# Side-chain substitutions in a nanobody against the protease Prp

The target was Prp, a ribosomal processing cysteine protease from Peptoniphilus.

Target sequence: MISIEIYKKDNLFFGFKSQGHADYSNGEYDIVCAGVSTLTQTLYFYLQDKGITDVEESQKQGYLYYKVKKNIEKPEVQAAFEFMLTGLELLKNNYSKYIKLKIMEVQND

Starting nanobody sequence: QVQLQESGGGLVQAGGSLRLSCAASGSISDQDRMGWYRQAPGKQRELVAVITDKKIVYADSVKGRFTISRDNAKNTVYLQMDSLRPEDTAVYYCNAVNLGKPIEFYWGQGTQVTVSS

Residues are numbered sequentially along each chain, not by an antibody scheme. The site on Prp centered on a helical surface bearing Gln41, Tyr44, Phe45, Gln48 and Asp49, flanked by Thr53 in a loop and the strand residues Glu56 and Gln59. All structures and outcomes here were computed rather than measured, so every effect on binding should be read as a prediction.

In the starting nanobody, Arg33 of CDR1 lay against the target's Phe45, hydrogen-bonded to Gln48 and formed a salt bridge with Asp49. CDR2 covered the target's Gln48 and Asp49, while CDR3 met Gln41, Tyr44, Phe45 and Gln59. The nanobody's framework added contacts through Tyr37, Gln44 and Leu47. Each mutant was made from, and compared with, the best design up to that point, called the parent.

1. Changing phenylalanine 105 to arginine in CDR3 made the nanobody more likely to bind, by the model. The phenyl ring had rested against the target's Tyr44, Phe45 and Gln59. Arginine kept the Phe45 and Gln59 contacts and added hydrogen bonds to Gln41 and Gln59, while the nanobody's Leu99 settled onto Phe45. A long hydrogen-bond donor probably suited these glutamines better than a nonpolar ring did. This mutant became the parent.

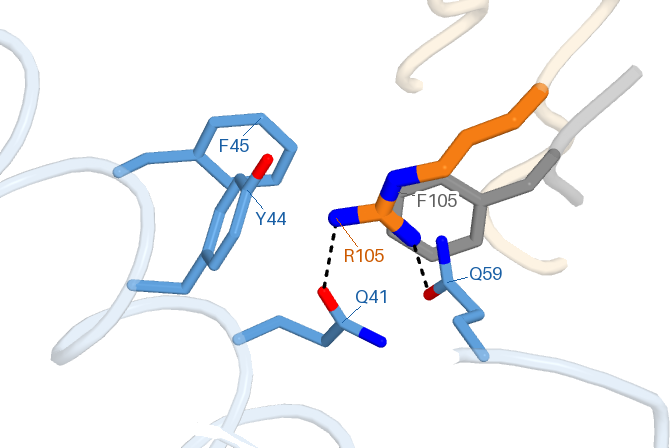
Phenylalanine 105 to arginine beside Prp's Gln41, Tyr44, Phe45 and Gln59, with the old side chain gray, the new one orange and target residues blue. In every panel, a dashed line is a polar contact in that particular model; some don't hold up in repeat predictions, and the text doesn't count them.

2. Valine 50 to leucine in CDR2, with valine 97 to leucine in CDR3, was expected to reduce affinity sharply. Val50 had sat against the target's Gln48 and Val97 against Phe45, but the mutant could not be placed reliably on Prp. Leucine reaches farther than valine and may have crowded either spot. The parent was kept.

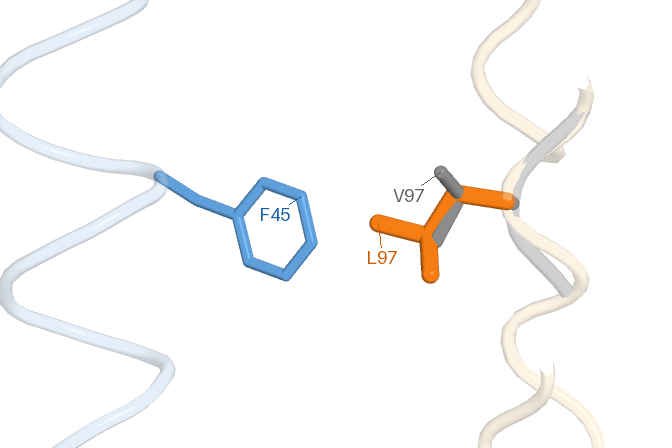
Valine 97 to leucine near Prp's Phe45, with the mutant laid onto the parent's pose.

3. Threonine 52 to serine and lysine 54 to arginine, both in CDR2, were together expected to enhance affinity. Neither original residue had a stable contact with Prp. Ser52 still had none, Arg54 only grazed the target's Asp49, and the nanobody's Tyr37 lost its hydrogen bond to Gln48. The contacts did not explain the gain, but both substitutions were carried forward.

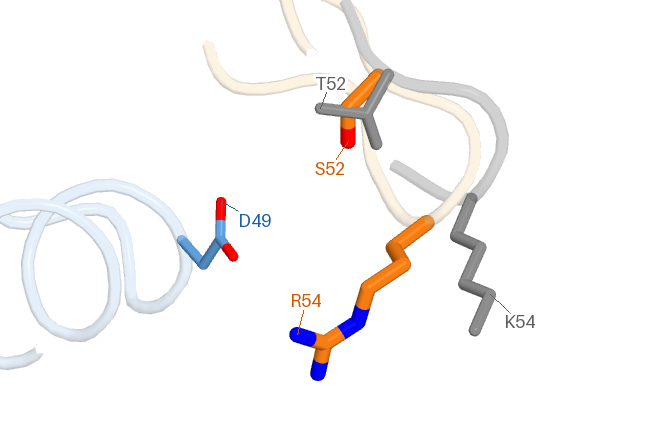
Lysine 54 to arginine and threonine 52 to serine, shown with Prp's Asp49.

4. With arginine 105 changed to lysine, the model rated the nanobody less likely to bind. Lysine preserved the positive charge, along with the packing and hydrogen bond at the target's Gln59, but lost the bond to Gln41. Arginine's broad guanidinium group could apparently bridge the glutamines where lysine's amine could not. Arg105 stayed.

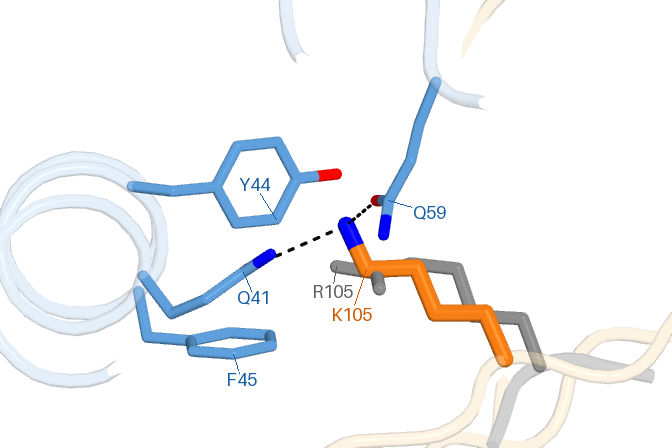
Arginine 105 to lysine among Prp's Gln41, Tyr44, Phe45 and Gln59.

5. A CDR2 mutant combining lysine 55 to asparagine with valine 57 to tyrosine was far less likely to bind, by the model. Both original side chains had leaned on the target's Asp49, and no dependable pose emerged after the change. Removing a positive charge near the aspartate or adding a bulky ring could each have been responsible. Neither substitution was retained.

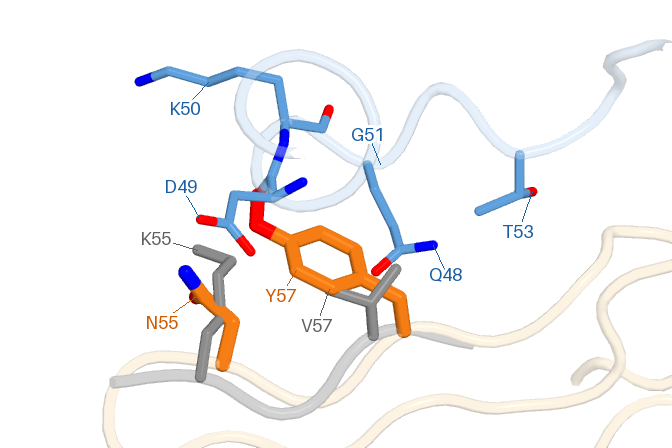
Valine 57 to tyrosine and lysine 55 to asparagine near Prp's Gln48, Asp49, Gly51 and Thr53.

6. Pairing tyrosine 58 to leucine in CDR2 with arginine 105 to isoleucine in CDR3 was expected to reduce affinity greatly. Position 58 only brushed the target's Thr53 before and after. Isoleucine, whose side chain cannot hydrogen-bond, gave up the bonds to Gln41 and Gln59 and scarcely reached Gln59. That loss was a plausible cause, although Leu58 may have contributed. Framework contacts gained by Tyr37 with the target's Gln48 and by Gln44 with its Glu56 did not compensate, and the parent stood.

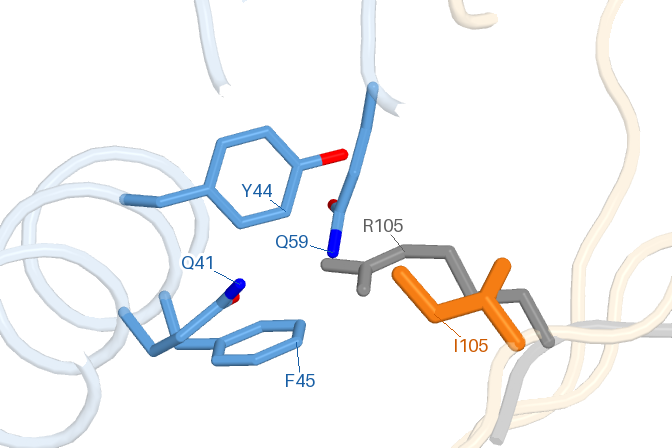
Arginine 105 to isoleucine, with Prp's Gln41, Tyr44, Phe45 and Gln59.

7. In CDR3, leucine 99 to isoleucine and isoleucine 103 to valine left predicted affinity about the same. Position 99 drew back to a marginal contact with the target's Phe45, whereas Val103 kept the contact with Gln41 and also reached Phe45. The loss and gain around that ring may have canceled out. The parent was unchanged.

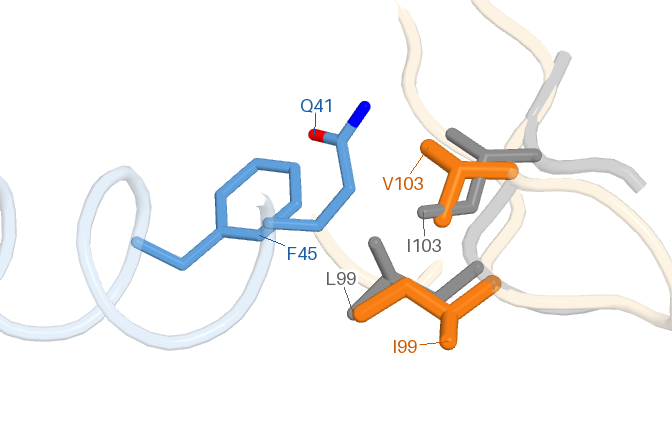
Isoleucine 103 to valine and leucine 99 to isoleucine beside Prp's Gln41 and Phe45.

8. Valine 57 to leucine in CDR2, together with leucine 99 to isoleucine in CDR3, made binding much less likely, by the model. The parent's Val57 had contacted the target's Asp49 and its Leu99 had contacted Phe45, but the mutant found no convincing placement. Because Ile99 had been tolerated in mutant 7, suspicion fell on the larger residue at 57, although it was never tested alone. The mutant was set aside.

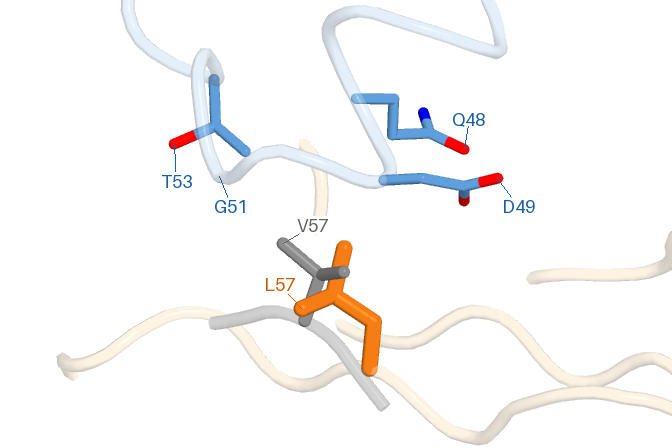
Valine 57 to leucine near Prp's Gln48, Asp49, Gly51 and Thr53.

9. On its own, arginine 105 to glutamine was expected to reduce affinity by a wide margin. Glutamine still hydrogen-bonded to the target's Gln59 but no longer packed against it or bonded to Gln41, and the nanobody's Leu99 came away from Phe45. Polarity alone seemed insufficient without arginine's reach and charged tip. The parent was kept.

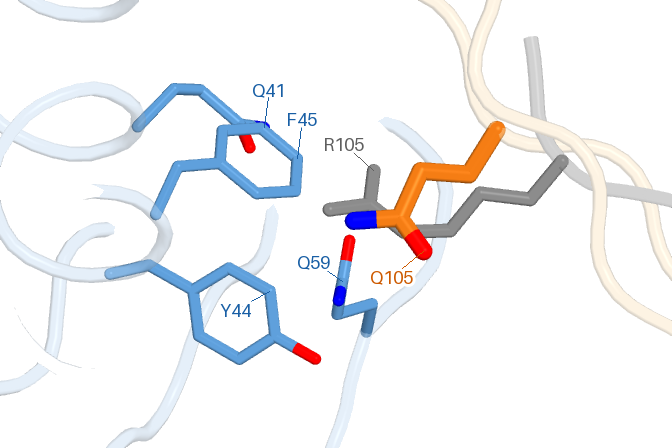
Arginine 105 to glutamine facing Prp's Gln41, Tyr44, Phe45 and Gln59.

10. The CDR3 substitutions leucine 99 to tyrosine and isoleucine 103 to valine gave a nanobody more likely to bind, by the model. Tyr99 lay against the target's Phe45 as leucine had, and Val103 added Phe45 to the existing Gln41 contact. The nanobody's Tyr37 also recovered its hydrogen bond to Gln48. This mutant differed from mutant 7 only at position 99, so alongside Val103, tyrosine was favored over isoleucine, perhaps because its ring met Phe45 more fully. Both substitutions entered the parent.

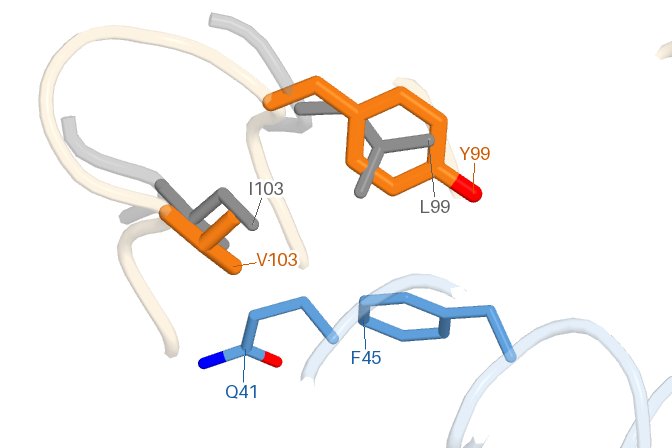
Isoleucine 103 to valine and leucine 99 to tyrosine beside Prp's Gln41 and Phe45.

11. Aspartate 30 to serine in CDR1 and proline 102 to glycine in CDR3 made little difference to expected affinity. Neither position had held a lasting contact with Prp, and afterward Gly102 merely skimmed the target's Ala34 and Ser37. The nanobody's Lys101 gained packing and a salt bridge with the target's Glu28, but Tyr99 left Phe45. A more flexible loop may simply have traded one interaction for another. The substitutions were not kept.

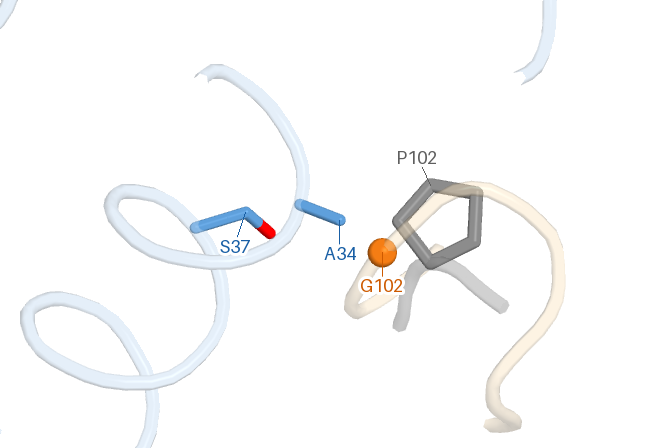
Proline 102 to glycine near Prp's Ala34 and Ser37, with the parent laid onto the mutant's pose.

12. After tyrosine 99 to valine and arginine 105 to threonine, the model judged the nanobody far less likely to bind. In the parent, Tyr99 touched the target's Phe45, while Arg105 bonded to Gln41 and lay along Gln59. The short, branched replacements may have fallen short of these partners, but there was no trustworthy pose to confirm this. The parent remained.

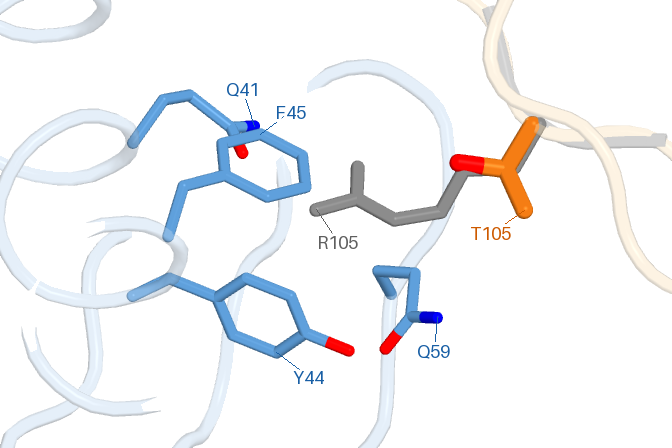
Arginine 105 to threonine near Prp's Gln41, Tyr44, Phe45 and Gln59, with the mutant laid onto the parent's pose.

13. Lysine 55 to isoleucine and tyrosine 58 to tryptophan in CDR2 were expected to reduce affinity. Ile55 still packed against the target's Asp49, and Trp58 was as marginal at Thr53 as tyrosine had been. Putting a hydrocarbon in place of a positive charge beside the aspartate may have been costly, even though the nanobody's Arg54 now formed a salt bridge with it. The substitutions were not tested separately, and both were dropped.

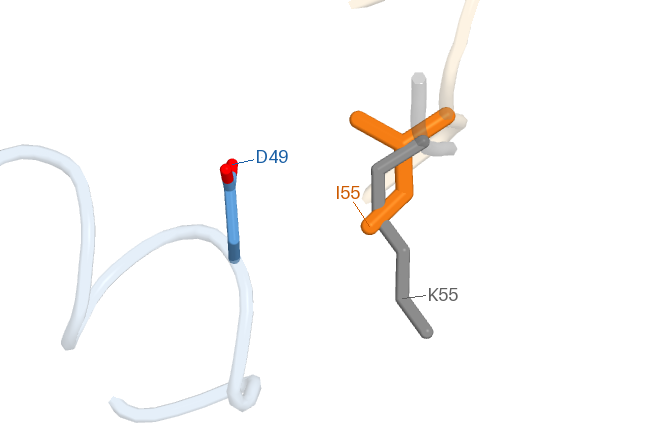
Lysine 55 to isoleucine beside Prp's Asp49.

14. Valine 50 to proline in CDR2, combined with tyrosine 99 to phenylalanine in CDR3, greatly reduced expected affinity. Position 50 still met the target's Gln48 and position 99 still met Phe45, so the contacts offered no explanation. Proline restricts the backbone and removes its amide hydrogen, which might have strained the start of CDR2, though the missing tyrosine hydroxyl could also have mattered. The parent was retained.

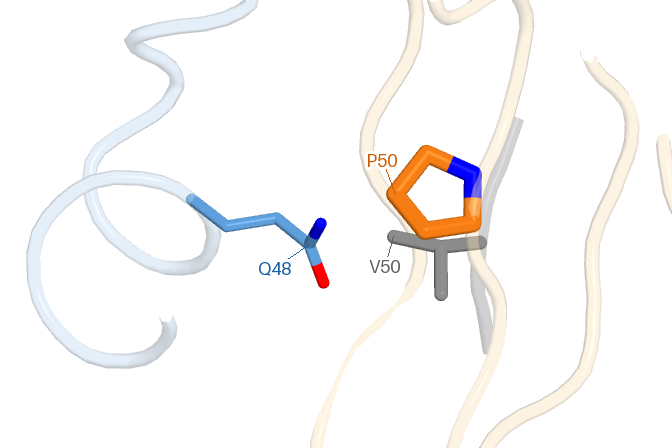
Valine 50 to proline beside Prp's Gln48.

15. A mutant carrying tyrosine 99 to phenylalanine and arginine 105 to serine was less likely to bind, by the model. Phe99 stayed on the target's Phe45, but serine kept neither the Gln41 hydrogen bond nor the Gln59 packing. The nanobody's Lys55 gained a hydrogen bond to the backbone of the target's Asp49, which may have softened the loss. The parent did not change.

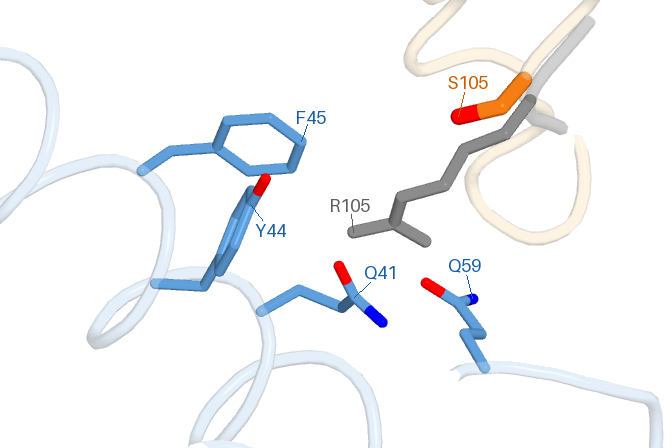
Arginine 105 to serine, with Prp's Gln41, Tyr44, Phe45 and Gln59.

16. Arginine 33 to phenylalanine in CDR1 was expected to reduce affinity severely. Arginine had combined packing against the target's Phe45 with a hydrogen bond to Gln48 and a salt bridge to Asp49. A phenyl ring can supply neither polar interaction, which probably explained why the mutant had no reliable pose. Arg33 was kept.

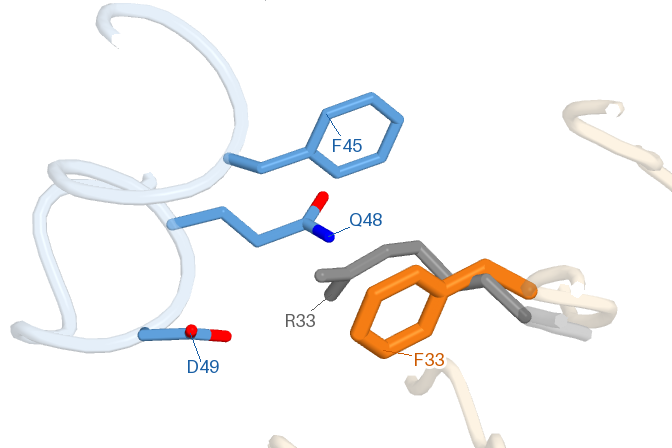
Arginine 33 to phenylalanine near Prp's Phe45, Gln48 and Asp49.

17. Changing glutamine 31 to methionine in CDR1 left the nanobody about as likely to bind, by the model. Neither side chain engaged Prp consistently, which suggested that the position lay outside the working interface. The substitution was not carried forward.

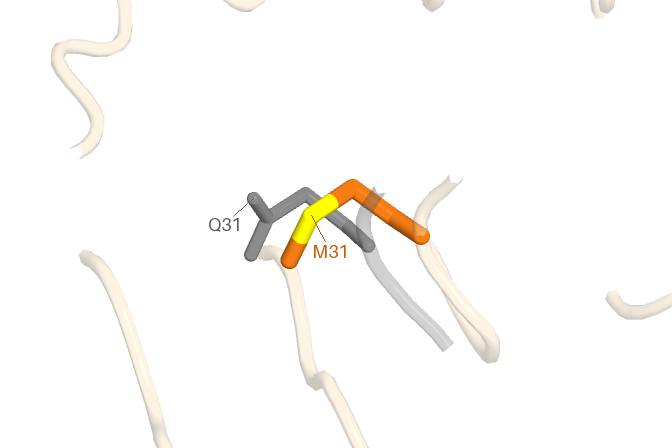
Glutamine 31 to methionine, with no target residue close enough to be drawn.

The best design overall was mutant 10, which by the model was far more likely to bind than the starting nanobody, with moderate confidence in its predicted interface. It carried threonine 52 to serine, lysine 54 to arginine, leucine 99 to tyrosine, isoleucine 103 to valine and phenylalanine 105 to arginine.

Final nanobody sequence: QVQLQESGGGLVQAGGSLRLSCAASGSISDQDRMGWYRQAPGKQRELVAVISDRKIVYADSVKGRFTISRDNAKNTVYLQMDSLRPEDTAVYYCNAVNYGKPVERYWGQGTQVTVSS

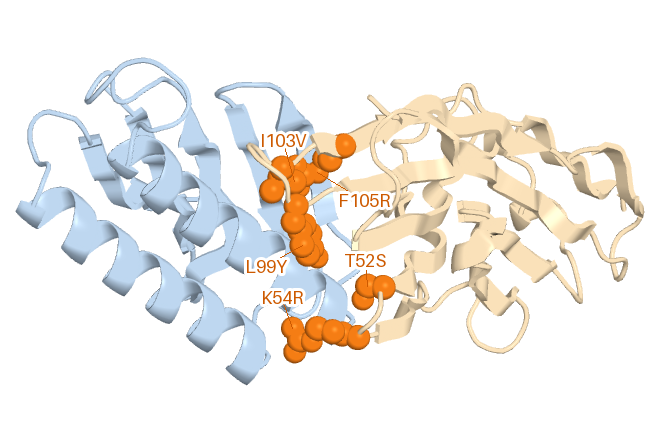
The whole final complex, with Prp pale blue, the nanobody pale orange and the side chains that differ from the start as orange spheres.

For this face of Prp, the predictions favored arginine at nanobody positions 33 and 105. Arg33 engaged the target's Phe45, Gln48 and Asp49, while Arg105 bonded to Gln41 and lay along Gln59, a role that even lysine did not fill as well. They also favored surrounding the target's Phe45 with compact valines at 97 and 103 and a tyrosine at 99.

In CDR2, the preferred designs kept small valines at 50 and 57 against the target's Gln48 and Asp49, with positive side chains at 54 and 55 near the aspartate. The framework's Tyr37, Gln44 and Leu47 contacted the target's Gln48, Glu56 and Thr53 respectively, but were never varied. The predictions argued most directly against replacing Arg33 or Arg105. Paired substitutions suggested, less certainly, avoiding larger side chains at 50, 57 and 97, proline at 50, and loss of the charge at 55.